# Tuning a minibinder against an ABC transporter related protein

The target, an ABC transporter related protein from Bacteroidota: MDKQNIQSEPAISCKSVSKKYDTIEALKGIDFTVERGEIFGIIGPDGAGKTTLFRILTTLILADSGTASVDGFDVVKDYKEIRKRVGYMPGKFSLYQDMTVEENLNFFATVFNTTIEENYELVKDIYQQIEPFKNRRAGKLSGGMKQKLALSCALIHKPSVLFLDEPTTGVDPVSRKEFWGMLKNLKAQGITILVSTPYMDEASLCDRIALIQNGQFLKIDTPRNIVNQYENKLWAVQSDNMHKLLNDLRTNDLTSNCFAFGDKHHVSVSSEQLSINSLKETLDKLGHTNIEIKEIEPTIEDCFMQLSQK

The 66-residue starting binder: MTNKELVEKFFKRFEEEHPDNPDLLKEFKSSLEIFHDYDDTQDVYWFLINFVMSFSEDLWSLLKIF

Predicted starting complex, target first:
């Protein structure tokens, strides 16, 4: 039996965490755990409660009720211990725009009583991509370069848990892919990562995810398990008049859900009585031409849409 | 300047940026009453930097206090 079979506490734990601003319930009783050394994704639209949750877990604001812990430390009682162990990249991460790349990193190192040299090996894979530009002012960096600098700054004091609030928003596709590669490398070094994103297609890059809407977790699981739990058959439908097609599909009594998805419409089919051929006949009768219907595998977005109806 | 004076200066500047948001100002004050140790400079800087970055659009002027 391996010597590491001793159960450790989760890296992050929330029990019934709630937060309200005036009449808006930002969080409506959040329950979840994050295992040590995993990438856990909080996936949902803007305003779903992702930033509020991050602010509570990083000890910047108080929950109204419930309890939370990071690295085994309570966010209220033990906030100083948490602050020593966490890196935080907020969604509005501002660098000193008039200071250079190197000066920004030195600032964060100095504030946390360390040096770039002391922790260079941890940040090297990220920082060396922008290090040739170390004398360039941060304000003159591309979005992808600013993102790498911000991540380097969040890592400089060697955190065990990393909080990344929408870190790929406003970043070009190549830089987004590179960023996720860097997160996988950090996970491989044993760093626990909680990342939020509105982009459903980033869900598969996480070990586990929580789908969030309106301050509530809709489902928590691996991306694969969420997809495997999709209810009903899912069909992709297209024809020559996509606008009319969507309206006609939504008014059909034999379908339970229909939404536009890229260049097609995704239709959830709950009735065993409905077949591809019978739907084609119905649509043909309504005047649609060049009708294509194909059964497809669901995506995380399809699962999110199905769960959000309940 | 003491850490307490630094925090008071940050709060005043943060208040100037958010004059019509009393709930946010209350949140900042409540957090300061619980989440601070004025004798621990690293903790004070951690809180001020990250709180400002999380809530403020004009971080630049606030960070020049340092």
């Amino acid at each position: 039996m391996d010597k590491q079979n001793i159960q450790s506490e989760p890296a992050i734990s929330c029990k019934s965490v709630s937060k309200k601003y005036d009449t808006i319930e930002a969080l409506k009783g959040i329950d979840f755990t994050v295992e040590r050394g995993e990438i856990f994704g909080i996936i949902g639209p803007d305003g779903a409660g992702k930033t509020t949750l991050f602010r509570i877990l990083t000890t910047l604001i108080l929950a109204d009720s419930g309890t939370a812990s990071v690295d085994g430390f309570d966010v209220v009682k033990d906030y100083k211990e948490i602050r020593k162990r966490v890196g935080y990249m907020p969604g509005k991460f501002s660098l000193y725009q008039d200071m250079t790349v190197e000066e920004n990193l030195n600032f964060f190192a100095t504030v946390f009583n360390t040096t770039i040299e002391e922790n260079y090996e941890l940040v090297k894979d990220i920082y060396q991509q922008i290090e040739p530009f170390k004398n360039r002012r941060a304000g003159k960096l591309s979005g992808g370069m600013k993102q790498k600098l911000a991540l380097s700054c969040a890592l400089i004091h060697k955190p065990s848990v990393l909080f990344l609030d929408e870190p790929t928003t406003g970043v070009d596709p190549v830089s987004r892919k590179e960023f996720w590669g860097m997160l996988k490398n950090l996970k491989a070094q044993g760093i626990t990562i909680l990342v939020s994103t509105p982009y459903m297609d980033e869900a598969s890059l996480c070990d586990r995810i929580a789908l969030i809407q309106n301050g509530q977790f809709l489902k928590i699981d691996t991306p694969r398990n969420i997809v495997n739990q999709y209810e009903n058959k899912l069909w992709a439908v297209q024809s020559d008049n996509m606008h009319k097609l969507l309206n006609d599909l939504r008014t059909n009594d034999l379908t339970s859900n229909c939404f536009a998805f890229g260049d097609k419409h995704h239709v959830s089919v709950s009735s065993e009585q409905l077949s591809i051929n019978s739907l084609k006949e119905t649509l043909d009768k309504l005047g649609h031409t060049n009708i294509e219907i194909k059964e497809i595998e669901p995506t995380i977005e399809d699962c999110f849409m199905q769960l959000s109806q309940k | 300047m003491t850490n307490k004076e630094l925090v008071e200066k940050f709060f005043k500047r943060f208040e100037e940026e958010h004059p019509d948001n009393p709930d946010l100002l209350k949140e900042f004050k409540s957090s300061l009453e619980i989440f601070h140790d004025y004798d621990d400079t690293q903790d004070v800087y951690w809180f001020l930097i990250n709180f400002v970055m999380s809530f403020s659009e004009d971080l630049w002027s606030l960070l020049k206090i340092f």

The target site offers two hydrophobic patches, Leu60–Leu62 and Phe107/Val111/Phe112, along with positively charged Lys19, Arg55, Lys80 and Arg83. All structures and binding effects here come from computation, not measurement.

Each step alters the parent sequence, the best binder so far. Replaced residues belong to the binder, and their contact partners to the target.

## Step 1: Asp23Ile/Glu27Ile/Phe51Leu

Q: In helix 2, Asp23 lies near like-charged Asp22, while Glu27 pairs with Lys19. Phe51, in helix 3, touches Leu60. What do aliphatic replacements do?

A: They are predicted to be very harmful. No reliable pose emerges, so the loss of Glu27's charge is only a possible cause.

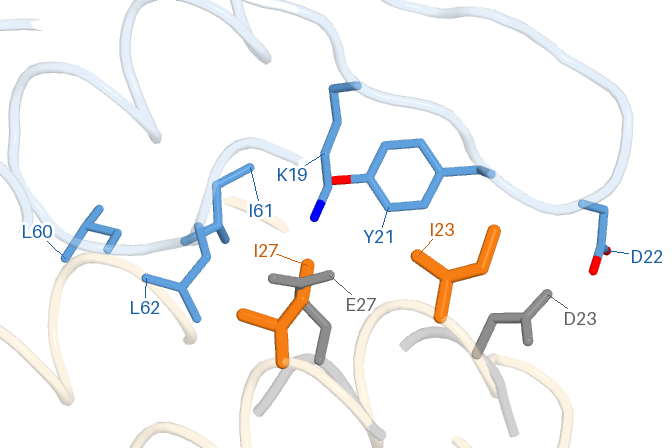
Glu27Ile and Asp23Ile overlaid on the parent's pose near target Lys19 and Asp22, with old side chains gray, new ones orange and target residues blue. Each close-up shows one of several predicted models, with close polar atoms joined by dashes; the discussion ignores those that don't recur across predictions.

## Step 2: Glu27Val/Ile34Leu/Glu57Asp

Q: Glu27 pairs with Lys19, Ile34 rests on Leu62, and Glu57 in helix 4 grazes Lys92. How does this trio fare?

A: Predicted binding is greatly reduced, and the binder's placement is uncertain. Removing the acid at 27 is again a suspect.

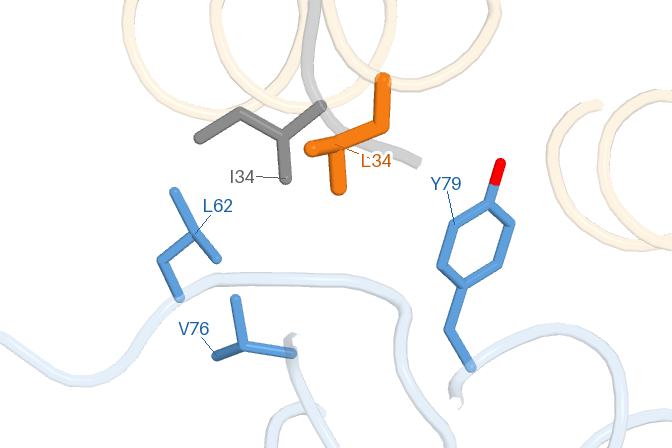
Ile34Leu overlaid on the parent's pose near target Leu62.

## Step 3: Phe47Tyr/Phe51Met/Leu63Ile

Q: Both helix 3 phenylalanines cover Leu60, and Leu63 meets Tyr96. Do these replacements matter?

A: They are predicted to be neutral and are not kept. Tyr47 hydrogen-bonds to Leu60's backbone, perhaps offsetting Met51's looser fit, while Ile63 still meets Tyr96.

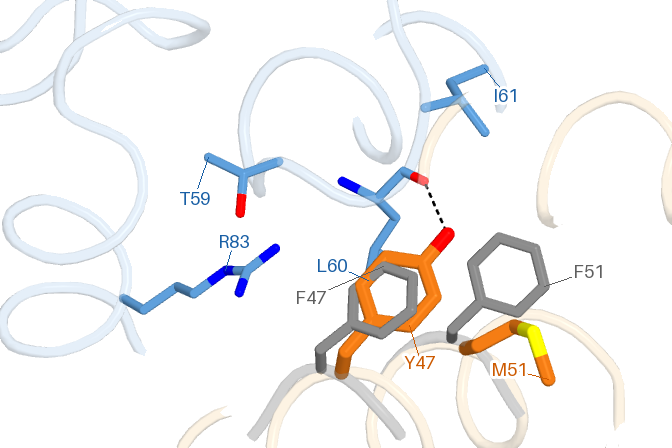
Phe47Tyr and Phe51Met beside target Leu60.

## Step 4: Ile34Val/Asp43Lys/Phe55Gln

Q: Ile34 touches Leu62, Asp43 in helix 3 pairs with Arg83, and loop residue Phe55 lies against Arg55 and Ile61. What follows?

A: The calculation strongly disfavors the set. Val34 retains its contact, but Gln55 scarcely reaches Arg55. Lys43 loses the salt bridge and is probably repelled by Lys80 and Arg83.

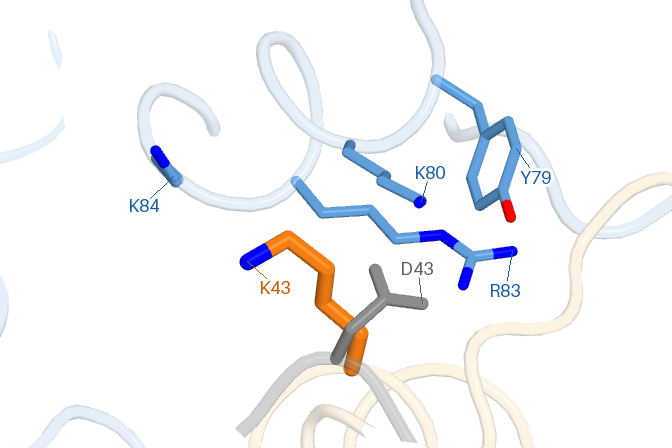
Asp43Lys near target Lys80 and Arg83.

## Step 5: Asp40Glu/Gln42Asn/Phe51His

Q: Loop residue Asp40 pairs with Lys80, Gln42 contacts Phe112, and Phe51 covers Leu60. What is the effect?

A: Predicted binding is sharply reduced. His51 bonds to Leu60's backbone, but Glu40 loses Lys80 and Asn42 only skims Phe112, suggesting that side-chain length matters.

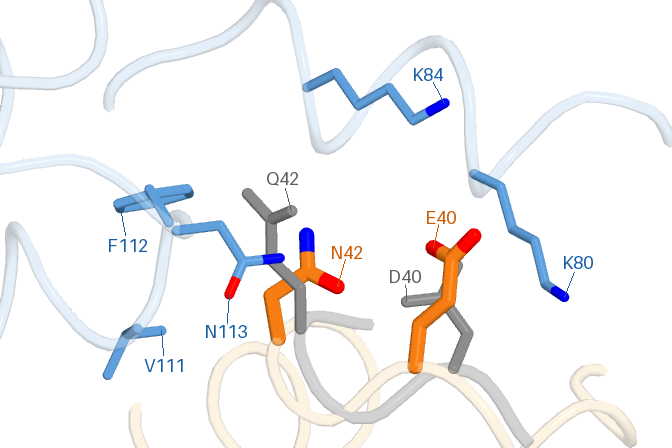
Gln42Asn and Asp40Glu with target Phe112 and Lys80.

## Step 6: Glu27Ile/Met53Lys/Lys64Arg

Q: Glu27 pairs with Lys19, Met53 sits on Pro90, and Lys64 brushes Tyr96. What happens on replacing them?

A: The change is predicted to be very deleterious, with no dependable pose to explain it. Losing the acid or burying a lysine could contribute.

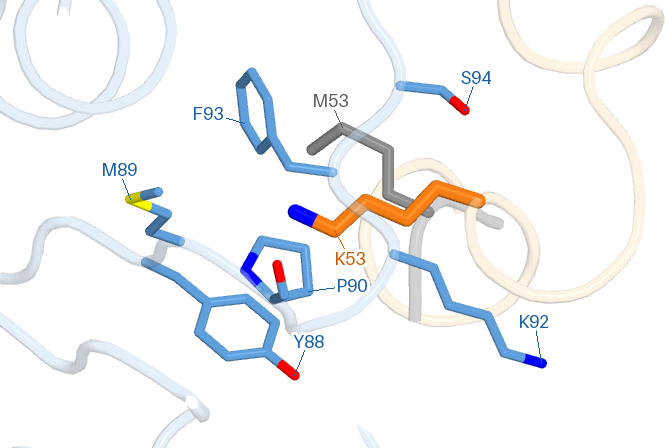
Met53Lys overlaid on the parent's pose near target Pro90 and Lys92.

## Step 7: Phe35Gln/His36Tyr/Asp40Thr

Q: Phe35 nestles among Thr59–Leu62 and Tyr79, His36's backbone bonds to Tyr79, and Asp40 pairs with Lys80. How does this loop respond?

A: The replacements are heavily disfavored by the calculation. Gln35 makes just a backbone bond to Tyr79, and Tyr36 and Thr40 largely disengage. The missing phenyl ring is plausibly a major cost.

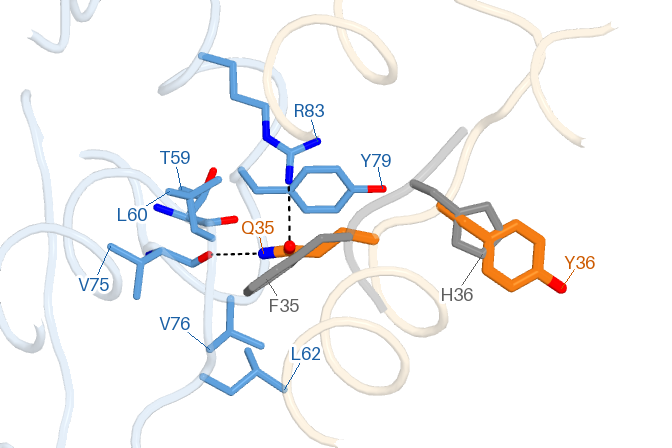
Phe35Gln and His36Tyr near target Leu62 and Tyr79.

## Step 8: Asp37Tyr/Phe47Trp/Leu59Thr

Q: Loop residue Asp37 pairs with Lys80, Phe47 contacts Leu60 and Arg83, and Leu59 has no stable partner. What do two bulkier residues and a threonine bring?

A: Predicted binding is much reduced. The salt bridge disappears and all three newcomers make only glancing contact, so the rings may fit poorly.

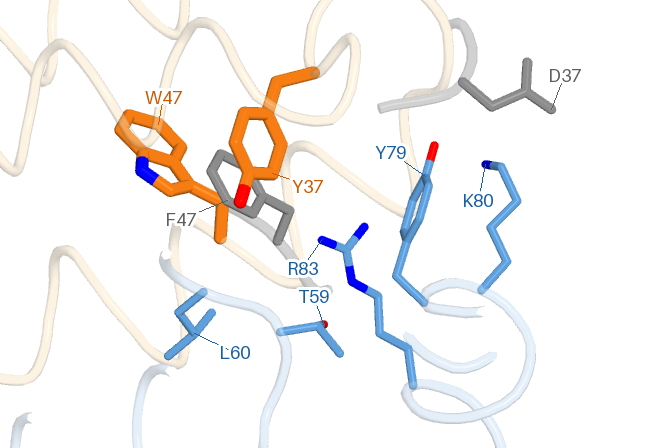
Phe47Trp and Asp37Tyr with target Leu60 and Lys80.

## Step 9: Glu27Asp/Asp43Ser/Ser54Asp

Q: Glu27 pairs with Lys19 and Asp43 with Arg83, while loop residue Ser54 hydrogen-bonds to Arg55 and Tyr88. What does rearranging the acids do?

A: It is predicted to be beneficial, and this becomes the parent sequence. Asp27 keeps Lys19 and adds a hydrogen bond to Tyr21. Ser43 hydrogen-bonds to Arg83, and Asp54 pairs with Arg55 and bonds to Lys92's backbone. Better-placed polar groups probably help, though no single replacement can be credited.

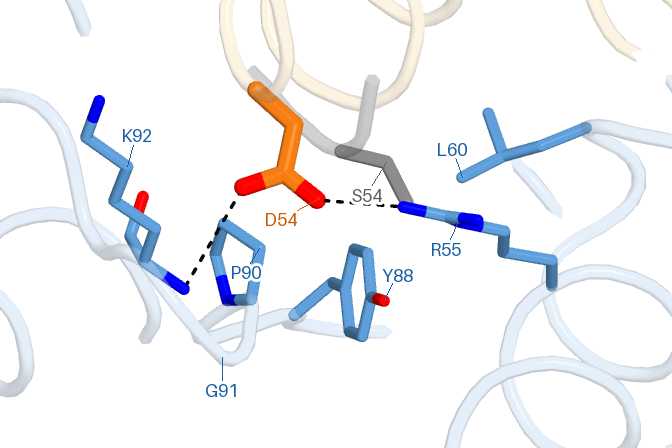
Ser54Asp beside target Arg55 and Lys92.

## Step 10: Ser31Met/Phe51Ala/Leu63Tyr

Q: Ser31 in helix 2 bonds to Leu60's backbone, Phe51 covers Leu60 and Ile61, and Leu63 now grazes Phe107. What comes of redistributing bulk?

A: It is predicted to be harmful. Met31 spreads across Thr59–Leu62 and Tyr79, possibly displacing binder Phe35, which loses contacts there. Ala51 hardly reaches Leu60.

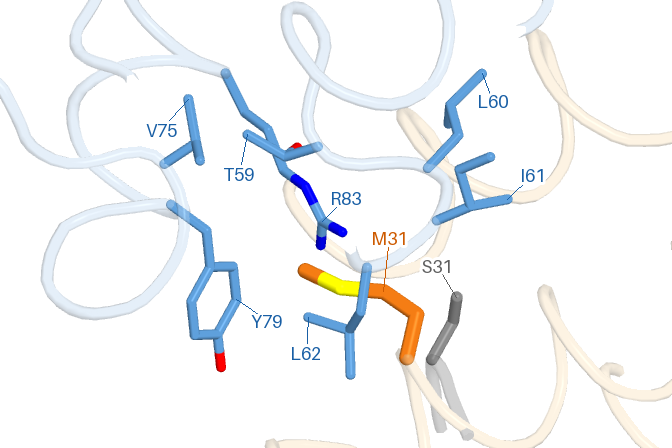
Ser31Met near target Thr59, Leu60 and Leu62.

## Step 11: Ser31Val/Glu57Arg/Trp60Tyr

Q: Ser31 bonds to Leu60, Glu57 skims Lys92, and Trp60 in helix 4 spans Ser94–Tyr96 and Phe107. How does the variant compare?

A: Predicted binding is greatly reduced. Val31 touches Ile61 but lacks the bonding hydroxyl, Arg57 stays peripheral, and Tyr60 retains only Tyr96. The smaller ring likely covers too little surface.

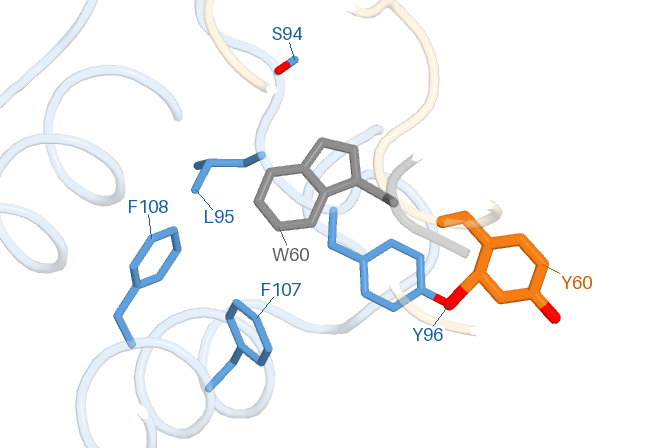
Trp60Tyr with target Leu95, Tyr96 and Phe107.

## Step 12: Phe35Tyr/Ser43Glu/Ile49Asn

Q: Phe35's partners include Leu62 and Tyr79, Ser43 bonds to Arg83, and Ile49 in helix 3 meets Phe107 and Phe108. What does added polarity do?

A: The calculation strongly disfavors it. Tyr35 bonds to Val75's backbone, Glu43 pairs with Arg83, and Asn49 bonds to Tyr96 but loses Phe107. Stripping water from these groups may cost more than their bonds repay.

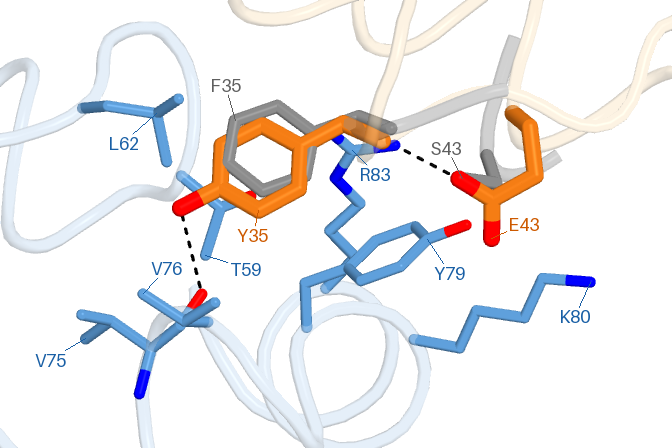
Phe35Tyr and Ser43Glu near target Val75 and Arg83.

## Step 13: His36Tyr/Gln42Trp/Asp54Trp

Q: His36's backbone bonds to Tyr79, Gln42 touches Val111 and Phe112, and Asp54 pairs with Arg55. How do large aromatics fare?

A: They are predicted to be deleterious. Trp42 reaches Lys84 and His157, but Tyr36 and Trp54 give up their polar contacts, which may outweigh that gain.

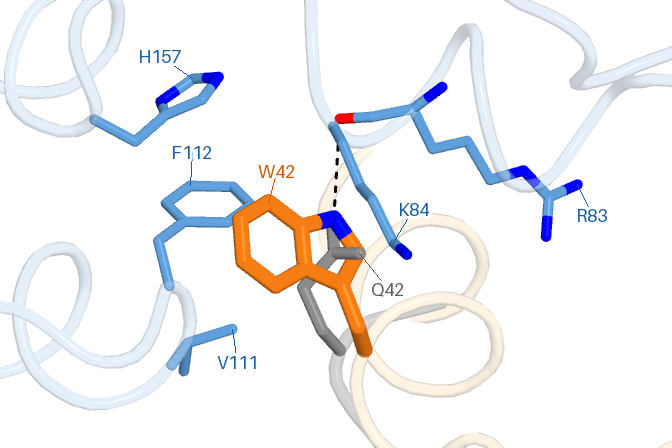
Gln42Trp among target Lys84, Phe112 and His157.

## Step 14: Gln42Pro/Asp54Glu/Leu63Phe

Q: Gln42 also bonds to Arg83's backbone, Asp54 pairs with Arg55, and Leu63 brushes Phe107. What changes?

A: Predicted binding is essentially unchanged, and the parent sequence stays. Glu54 preserves the salt bridge. Phe63 settles against Phe107, perhaps compensating for Pro42 keeping only Phe112.

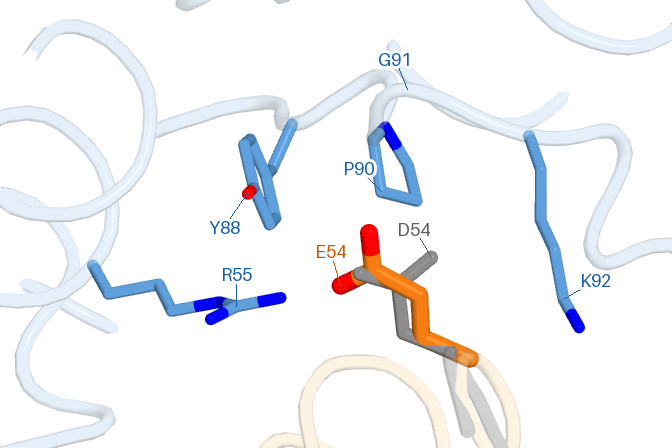
Asp54Glu beside target Arg55.

## Step 15: Asp23Val/Asp54Arg/Phe66Trp

Q: Asp23 leans on Tyr21, Asp54 pairs with Arg55, and terminal Phe66 touches Met99. What is the result?

A: The set is disfavored by the calculation. Val23 keeps Tyr21 and Trp66 moves to Phe107. Arg54 faces Arg55, likely turning attraction into repulsion.

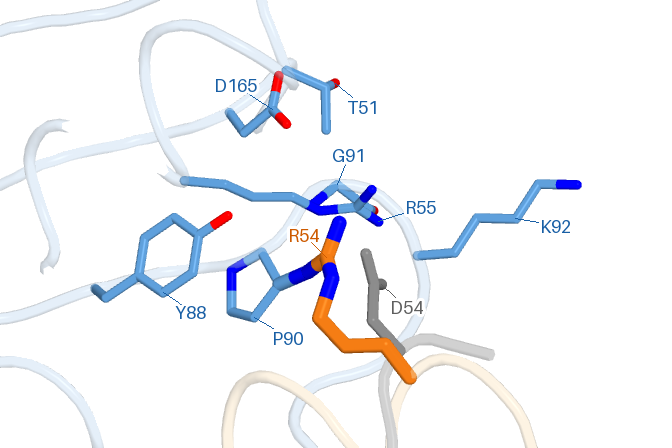
Asp54Arg near target Arg55 and Lys92.

## Step 16: Asp23Met/Ser43Asp/Ile65Ser

Q: Asp23 touches Tyr21, Ser43 bonds to Arg83, and Ile65 in helix 4 contacts Phe107. How does this combination do?

A: Predicted binding is reduced, although Met23 keeps Tyr21 and Asp43 pairs with both Lys80 and Arg83. Ser65 loses Phe107, and binder Asp37 and Gln42 lose hydrogen bonds, which may explain the decline.

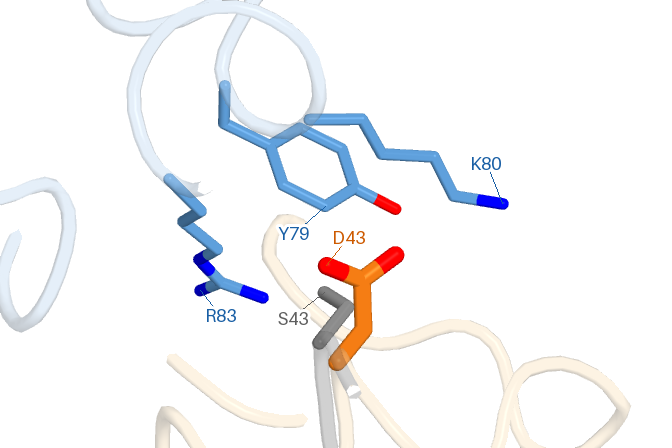
Ser43Asp with target Lys80 and Arg83.

## Step 17: Ile34Val/Met53Ala/Glu57His

Q: Ile34 rests on Leu62, Met53 now only grazes Ser94, and Glu57 skims Lys92, Ser94 and Gln97. What do two smaller residues and a histidine do?

A: They are predicted to be helpful and are kept. Val34 retains Leu62, Ala53 fits against Pro90, and His57 against Gln97. Binder Phe51 and Trp60 gain target Arg55 and Phe108 respectively, suggesting that the trio allows closer seating.

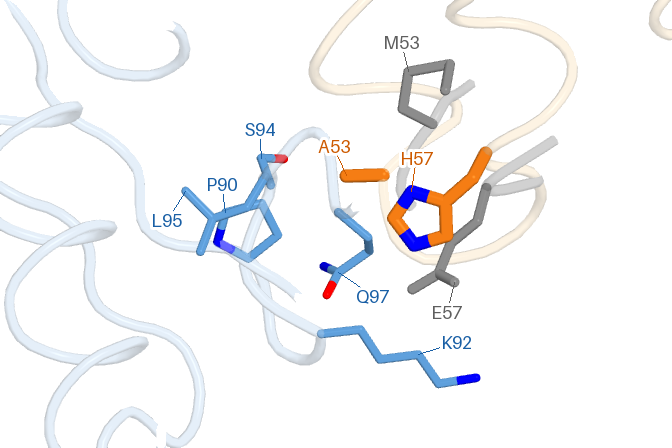
Met53Ala and Glu57His near target Pro90 and Gln97.

## What the target wants

The best design combines Glu27Asp/Asp43Ser/Ser54Asp with Ile34Val/Met53Ala/Glu57His, and its predicted binding is far improved over the start.

Its sequence: MTNKELVEKFFKRFEEEHPDNPDLLKDFKSSLEVFHDYDDTQSVYWFLINFVADFSHDLWSLLKIF

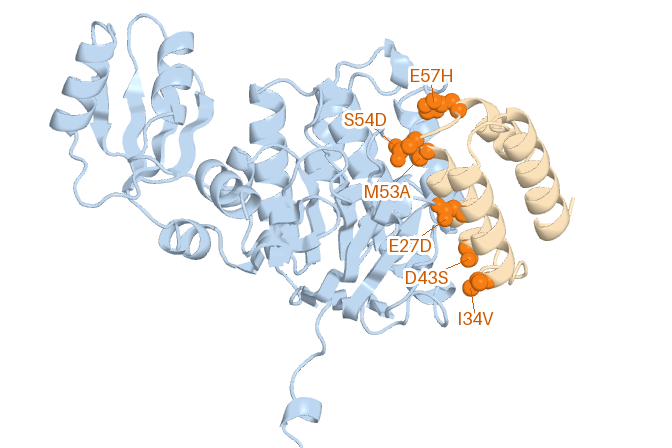
The final complex, with the target pale blue, the binder pale orange and side chains that differ from the start as orange spheres.

Because replacements come in threes, preferences at single positions are inferences. The predictions favor hydrophobic coverage: binder Phe35, Phe47 and Phe51 around target Thr59–Leu62, Ile49 on target Phe107 and Phe108, and Trp60 along target Ser94–Tyr96. Binder Trp46 also makes broad contact but is untested.

Around these, the predictions favor binder acids at 27, 37 and 54, near target Lys19, Lys80 and Arg55, although the final Asp54 shows only its bond to target Lys92's backbone. They also favor keeping binder Asp40, with small residues at 31, 43 and 53.

They disfavor positive charge at binder positions 43 and 54, aliphatic residues at 27, polar replacements at 35 and 49, and a smaller ring at 60. Extra salt bridges or bulk do not reliably improve predicted binding when existing contacts are lost.